User: A tryptophan in one of the target's loops sits against the framework and CDR2 of my starting nanobody. The target is a DUF192 domain-containing protein from Chloroflexota.

Target: MLRKIEISVNYQPLENPILAIYCDTFFCRLRGFMFRHEISHDEGLLLVQNRDSKADSSIHMLAVFMDLAIVWIDSNFSVVDVVLAKSWHPAYFPSHPARYTLEIHPDRISDFKVGDKVSFNEI

Starting nanobody: QVQLQESGGGLVQAGGSLRLSCAASAALSNIAVMGWYRQAPGKERAAAAAAASSGRTAAADSVKGRFTISRDNAKNTVYLQMNSLKPEDTAVYYCAAILVSGPPRFYWGQGTQVTVSS

Computed backbone of the complex, before any changes:
């Protein structure tokens, strides 16, 4: 069953909410936004790992037809890295270990900076 | 680890067809995603097609409608069927794979040359 969450940054709701699917299974994380050509401004995926890791939280963009903003978040709910991931690029990985990987519309990248605290609010 | 071996490249006339094969050293059940990339002279390596273990496939816009990727699990082989070939399709074609476990990194083949003459 798909779980949905709303993202808050530094204990404040975003002006324009992000509603992300909580993606904690292997095949959910692997598929991501594969075979998609568009993503809406309020749409997201939260890829969930069991622990902080650079390798486990790495992503691929194979068969993703649009760019994505990628926000890596550690077990303390701190943003540790933010990148713009290009369509079809083989791989991106965080500069520091992360447990959560948030995939969102590229225009949302400015809502996050390294050091921000993130909250996941179940809907 | 997985090793990938491409075959089927060569010289073909414009308008012709060619099928590339990529044999994997591991069962395709251990490979979550397979893809084909190509690198033309003087250009960056660019995506061509992908197939997920779910059976879904996609082709990059530049080759959509002309290139089709398929998997043969019994032979541990992925194919790229290339139709309506153009001189612009001349490139080294690389097979790539992402395993079902470990980091989502590409394991690359050595490449096979495709040359399309006018």
């Amino acid at each position: 069953m798909l779980r949905k969450i709303e993202i808050s940054v530094n204990y404040q709701p975003l002006e324009n909410p992000i509603l992300a699917i909580y993606c904690d299974t292997f095949f959910c994380r692997l598929r991501g936004f594969m075979f998609r050509h568009e993503i809406s401004h309020d749409e997201g995926l939260l890829l969930v790992q069991n622990r902080d890791s650079k390798a486990d939280s790495s992503i691929h963009m194979l068969a993703v037809f649009m760019d994505l903003a990628i926000v890596w978040i550690d077990s303390n709910f701190s943003v540790v890295d933010v990148v713009l991931a290009k369509s079809w690029h083989p791989a991106y990985f965080p500069s520091h270990p992360a447990r959560y990987t948030l995939e969102i519309h590229p225009d949302r990248i400015s809502d996050f900076k390294v050091g921000d605290k993130v909250s996941f609010n179940e809907i | 680890q997985v090793q990938l071996q491409e075959s089927g490249g060569g010289l073909v006339q414009a308008g012709g067809s060619l099928r590339l094969s990529c044999a994997a050293s591991a069962a395709l059940s251990n490979i979550a995603v397979m893809g084909w990339y190509r690198q033309a002279p003087g250009k960056e390596r660019a995506a061509a097609a992908a197939a997920a273990s779910s059976g879904r496939t996609a082709a990059a816009d530049s080759v959509k409608g002309r290139f089709t990727i398929s998997r043969d699990n019994a032979k541990n082989t992925v194919y790229l069927q290339m139709n309506s070939l153009k001189p612009e399709d001349t490139a080294v074609y690389y097979c790539a794979a992402i395993l079902v476990s470990g980091p989502p990194r590409f394991y690359w083949g050595q490449g096979t040359q495709v040359t399309v003459s006018s």

What does the site look like?

Expert: That tryptophan is the target's Trp88. The site is largely hydrophobic, with Met34, Phe35, Leu62 and Pro90 in loops and Phe26 and Leu30 in a helix. Numbering is sequential along each chain, rather than by an antibody scheme. All structures and binding changes here are computed, not measured. Each mutant is compared with the parent, the best design so far.

User: In the binder, CDR1's Ala32 rests on the target's Leu30, while CDR2's Ser54 has no steady contact. What would you anticipate from Ala32 to Asn with Ser54 to Asp?

Expert: Essentially no change in predicted binding, so the parent stays. Asn32 rests on Leu30 as alanine does, and Asp54 finds no lasting partner.

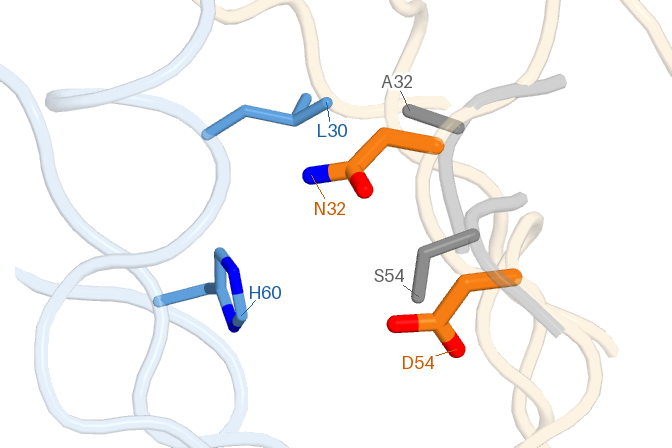
Ala32 to Asn and Ser54 to Asp near the target's Leu30 and His60, with old side chains gray, new ones orange and target residues blue. Dashes in these pictures mark polar contacts in a single prediction; the discussion ignores those that don't recur across predictions.

User: Take Ser54 to Asp alone, at that non-contacting position. Does the mutant retain, exceed or fall short of the parent's binding?

Expert: It is predicted to exceed it, and becomes the parent. Asp54 still has no steady partner, so contacts don't explain the gain. Longer-range attraction to the target's Arg31 is one possibility.

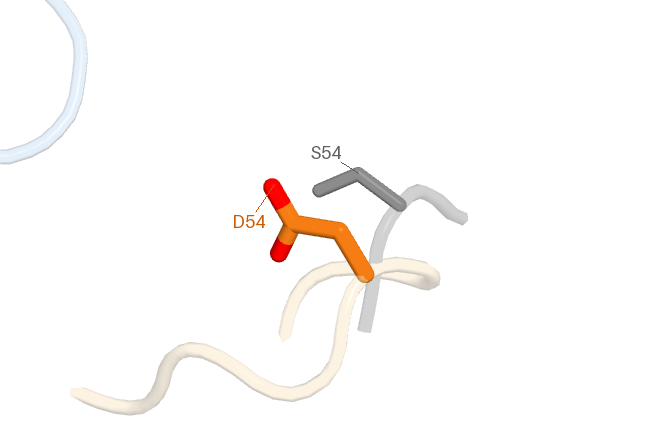
Ser54 to Asp, with no target residue close enough to be drawn.

User: Binder Ala32 touches Leu30, and CDR2's Ala52 and Arg56 both lie against the target's Phe35. Would combining Ala32 to Asn, Ala52 to Gln and Arg56 to Glu bind less well?

Expert: Yes, less well in the prediction, so the parent stands. The old contacts at those positions persist, Gln52 hydrogen-bonds to the target's Arg31, and Glu56 and Asp54 form salt bridges with it. However, binder Ala50 loses Leu62. The polar gains may come at the expense of hydrophobic fit, though no single mutation can be blamed.

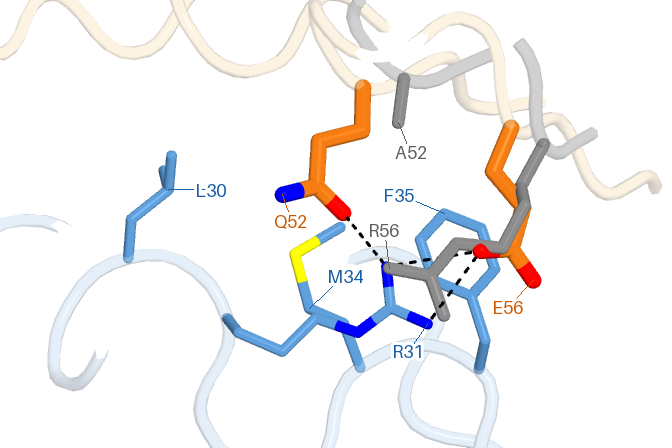
Ala52 to Gln and Arg56 to Glu beside the target's Leu30, Arg31, Met34 and Phe35.

User: CDR3's Pro104 only grazes the target's Ala55, Asp56 and Ser58. Should I worry that Pro104 to Glu might wreck binding?

Expert: No, predicted binding improves greatly, and this is the new parent. Glu104 has no steady contact, but the interface shifts. Binder Val33 gains His60, Ala52 gains Met34 and Ala60 gains Trp88, while Ala32 slips from Leu30 and Phe106 from Leu62 and Pro90. Removing proline's backbone constraint may let the nanobody settle differently.

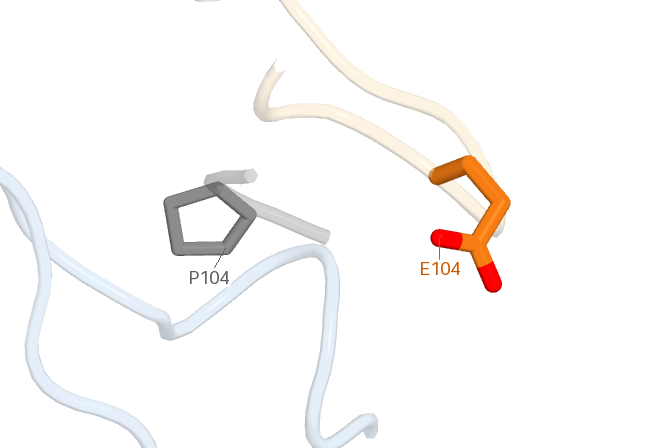
Pro104 to Glu, with the old binder laid onto the new pose and no target residue close enough to be drawn.

User: CDR1's Val33 now nestles against the target's Met34, His60 and Leu62. Is Val33 to Leu a help, a hindrance or neither?

Expert: A large hindrance to predicted binding, so valine stays. Leucine touches the same residues, but binder Ala52 loses Met34, and CDR3 loses hydrogen bonds from Gly102 to Asp56 and from Arg105 to Ser58. The longer side chain probably pushes neighbouring loops out of place.

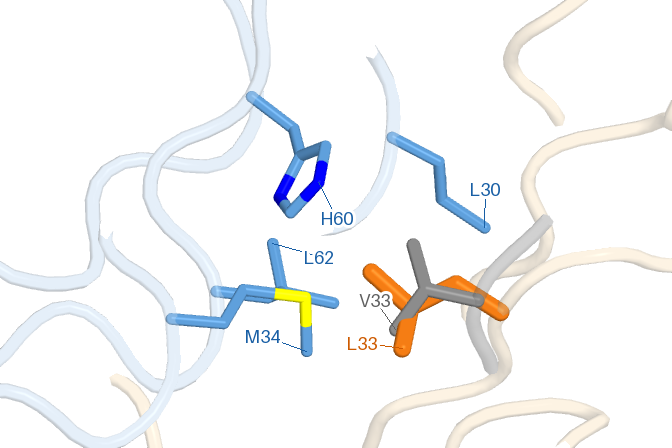
Val33 to Leu among the target's Leu30, Met34, His60 and Leu62.

User: Binder Ala32 and CDR2's Ser53 each just brush the target's Leu30. What would you expect from Ala32 to Asn with Ser53 to Phe?

Expert: A predicted improvement, and both are carried forward. Phe53 lies across the target's Phe27, Leu30 and Arg31, while Asn32 and binder Val100 settle onto Leu30. Covering this greasy helix face plausibly helps, though the mutations' shares can't be separated.

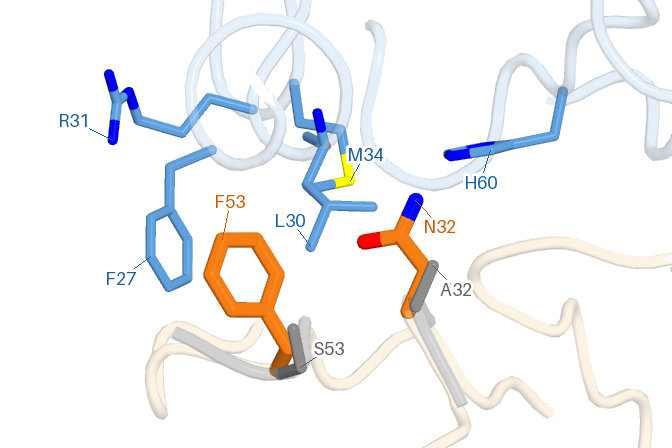
Ser53 to Phe and Ala32 to Asn beside the target's Phe27, Leu30, Arg31 and Met34.

User: Binder Arg56 still leans on Phe35. With Arg56 to Glu alone, does binding hold, rise or fall?

Expert: It is predicted to hold, and the parent is unchanged. Glu56 keeps the Phe35 contact, and both it and Asp54 pair with the target's Arg31. Exposed salt bridges often barely repay the cost of shedding water, which may be the case here.

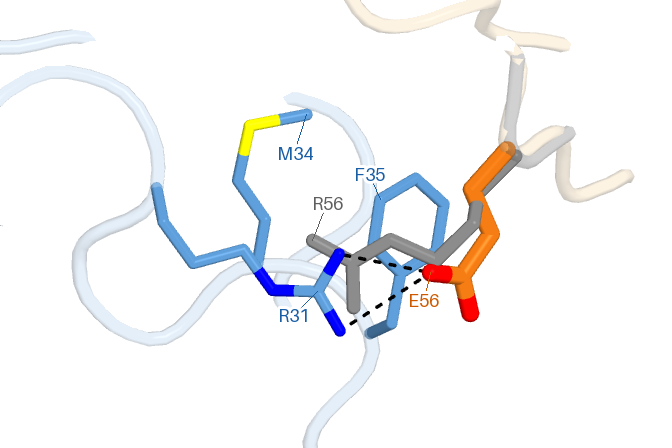
Arg56 to Glu near the target's Arg31, Met34 and Phe35.

User: Binder Ala52 touches Met34 and Phe35, Arg56 touches Phe35, and CDR3's Ile98 touches His60 and Leu62. Would Ala52 to Gln, Arg56 to Glu and Ile98 to Phe together weaken binding?

Expert: No, this mutant is predicted to bind better and becomes the parent. Phe98 spreads over the target's Ser58, Ile59, His60 and Ala91, although binder Arg105 loses its hydrogen bonds to Ser58. Gln52 keeps alanine's contacts and hydrogen-bonds to Arg31 and the Leu30 backbone, which Asn32 also bonds to. Glu56 and Asp54 pair with Arg31.

Gln52 and Glu56 also appear in the earlier declining mutant, so the ring's broader coverage is a tempting explanation. But the parent differs too, and nothing isolates Phe98.

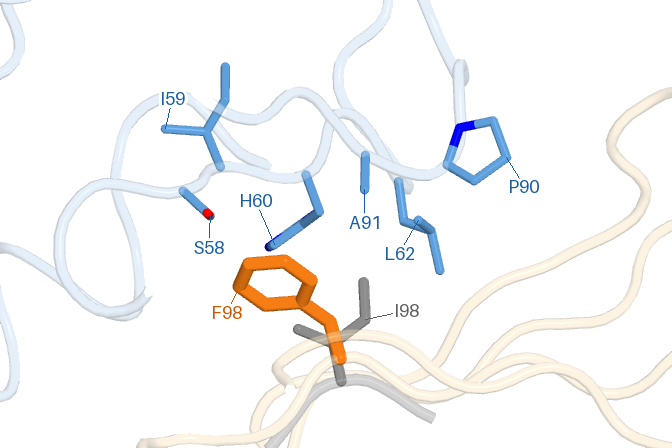
Ile98 to Phe beside the target's Ser58, Ile59, His60, Leu62 and Ala91.

User: CDR1's Gly35 makes only glancing contact with the target's Leu62. Is Gly35 to Lys cause for concern?

Expert: Yes, predicted binding is far worse, and glycine stays. The mutant yields no reliable bound structure, so its contacts are unknown. A long, charged side chain probably has neither room nor a partner beside Leu62.

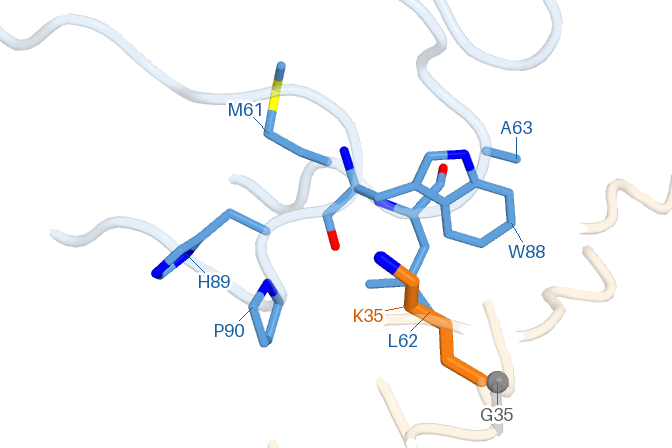
Gly35 to Lys, laid onto the parent's pose, near the target's Met61, Leu62, Ala63 and Trp88.

User: Binder Asn32 touches and hydrogen-bonds to Leu30, Phe98 covers Ser58 to His60 plus Ala91, and Val100 meets Phe26 and Leu30. What's your verdict on Asn32 to Leu, Phe98 to Val and Val100 to Ile together?

Expert: A major hindrance in the prediction, so none is kept. Leu32 still touches Leu30, but its side chain cannot hydrogen-bond. Val98 reaches only His60, and Ile100 only Phe26. Binder Gln52 and Asp54 also lose their bonds to Arg31. Thinner packing and lost polar contacts probably both contribute.

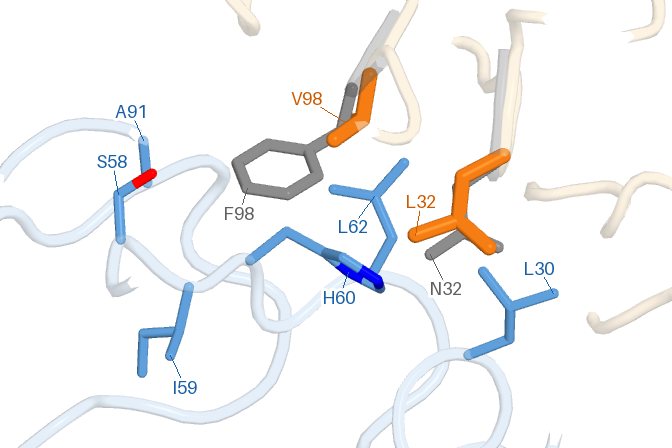
Phe98 to Val and Asn32 to Leu near the target's Leu30, Ser58, Ile59, His60 and Ala91.

User: In CDR2, Ala50 sits against the target's Leu62 and Trp88, Glu56 meets Arg31 and Phe35, and Thr57 skims Phe35. What do you anticipate from Ala50 to Arg, Glu56 to Ile and Thr57 to His?

Expert: A steep predicted decline, leaving the parent in place. No trustworthy pose emerges. I suspect arginine crowds the hydrophobic spot that alanine occupies, but the other mutations could contribute.

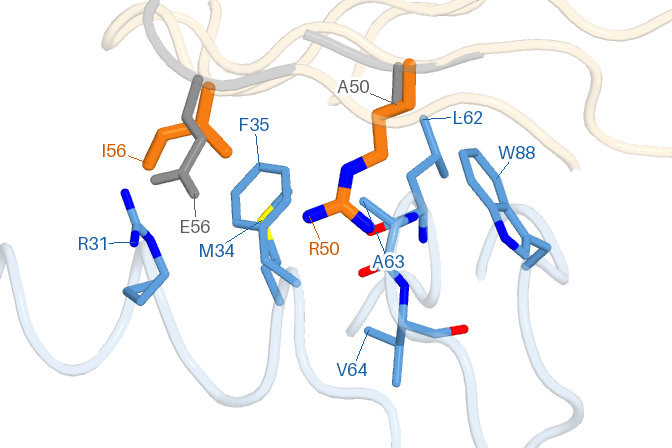
Ala50 to Arg and Glu56 to Ile, laid onto the parent's pose, near the target's Arg31, Phe35, Leu62 and Trp88.

User: Binder Phe53 rests on the target's Phe27 and Leu30. Does Phe53 to Met match, beat or trail the parent?

Expert: It roughly matches it in predicted binding, and Phe53 stays. Methionine keeps Leu30 but not Phe27, and the hydrogen bonds from Asn32 to Leu30 and Gln52 to Arg31 disappear. Hydrophobic cover of Leu30 may be enough, without an aromatic ring.

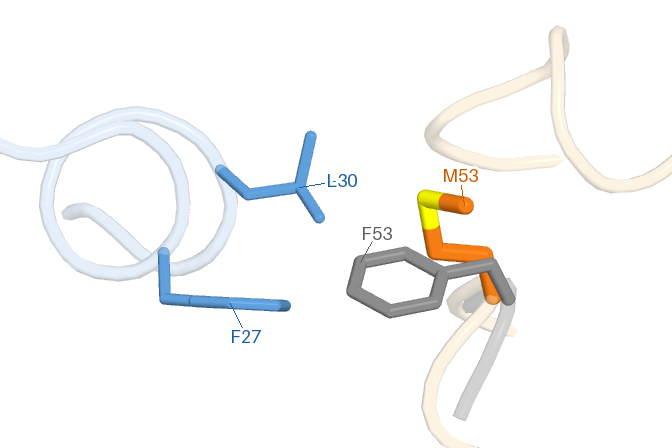
Phe53 to Met beside the target's Phe27 and Leu30.

User: Binder Asn32 bonds to Leu30, Val33 touches Met34, His60 and Leu62, and Phe98 spans Ser58 to His60 and Ala91. Would Asn32 to Met, Val33 to Thr and Phe98 to Tyr bind less well?

Expert: Yes, predicted binding drops, so the parent remains. Thr33 hydrogen-bonds to His60 but loses Met34. Tyr98 hydrogen-bonds to Ser58 and the Ile59 backbone but loses Ala91. Met32 touches Leu30 without asparagine's bond. The new hydroxyls may not repay their burial and the lost packing, though the mutations aren't separated.

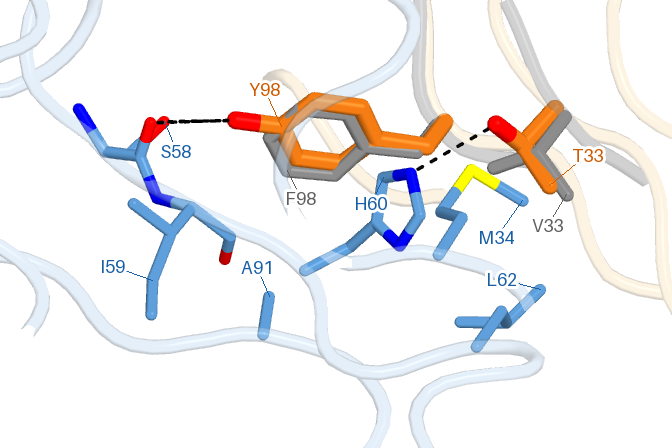
Phe98 to Tyr and Val33 to Thr near the target's Met34, Ser58, Ile59, His60 and Ala91.

User: CDR2's Ala58 contacts the target's Phe35, Phe65 and Trp88. Should I be nervous about Ala58 to Gly?

Expert: No, it seems to leave predicted binding alone, and alanine stays. Glycine scarcely reaches those rings, suggesting that the methyl group contributes little.

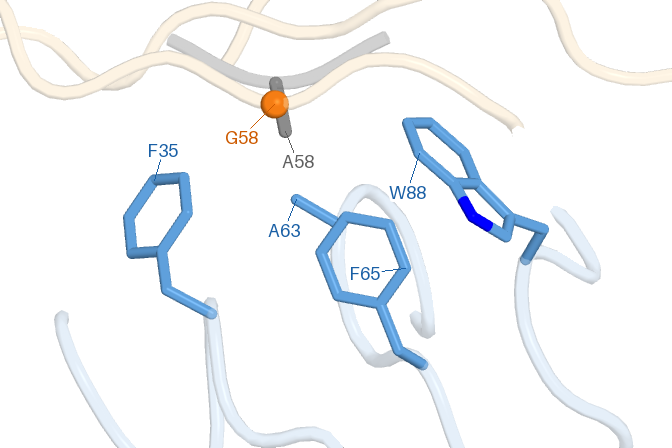
Ala58 to Gly near the target's Phe35, Ala63, Phe65 and Trp88.

User: Binder Glu56 pairs with Arg31 and leans on Phe35. Does Glu56 to Gly help, hinder or do neither?

Expert: Neither, really, by prediction, so the parent stays. Glycine gives up the salt bridge and only grazes Phe35. Together with the neutral swap from arginine, this suggests the side chain matters little.

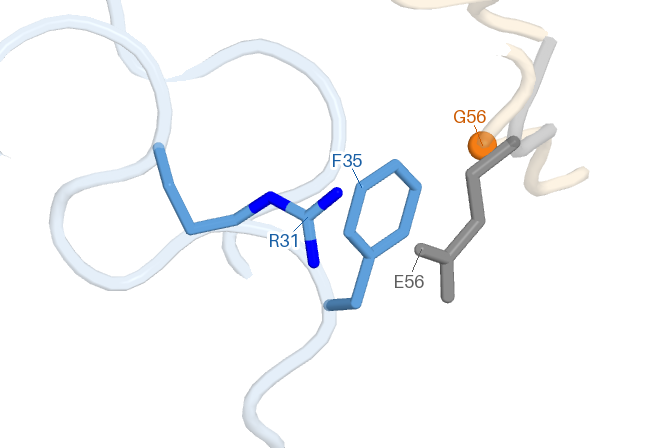
Glu56 to Gly beside the target's Arg31 and Phe35.

User: Which design comes out best overall?

Expert: The current parent, which carries Ala32 to Asn, Ala52 to Gln, Ser53 to Phe, Ser54 to Asp, Arg56 to Glu, Ile98 to Phe and Pro104 to Glu. It is predicted to bind far better than the start, with a confidently modelled interface.

Final nanobody: QVQLQESGGGLVQAGGSLRLSCAASAALSNINVMGWYRQAPGKERAAAAAAQFDGETAAADSVKGRFTISRDNAKNTVYLQMNSLKPEDTAVYYCAAFLVSGPERFYWGQGTQVTVSS

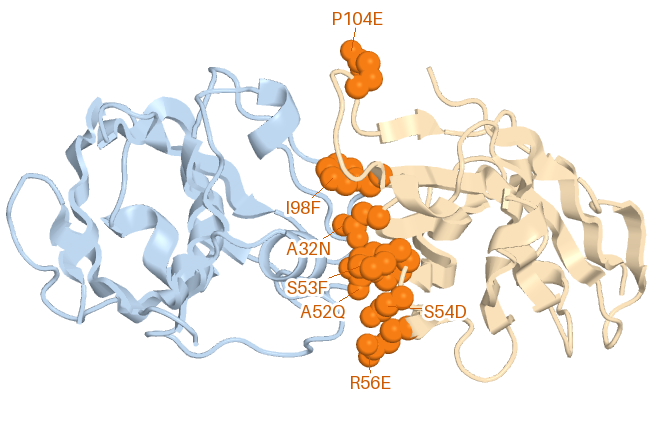
The final complex, with the target pale blue, the binder pale orange and side chains that differ from the start as orange spheres.

User: So what does this target want from a binder?

Expert: The predictions favor a close hydrophobic fit around the target's Met34, His60, Leu62 and Trp88. On the binder, that means compact Val33, Gly35 and Ala50, with framework Tyr37 bonding to the Trp88 backbone and Ala47 and Trp108 resting on Trp88 and Pro90, respectively.

Around that core, the best design has Phe98 along the target's Ser58 to His60, and Val100 and a sizeable hydrophobe at 53, Phe or Met, over Leu30. Asn32 and Gln52 add hydrogen bonds to the helix, though neither is tested alone. Asp54 and Glu104 each improve predicted binding alone, apparently indirectly. Position 56 tolerates Arg, Glu or Gly, and 58 tolerates Ala or Gly.

The predictions argue against leucine at 33 and lysine at 35. Less certainly, because they come in combinations, they disfavor arginine at 50, valine at 98 and hydroxyls at 33 and 98. Extra salt bridges or hydrogen bonds are not enough in themselves to improve predicted binding.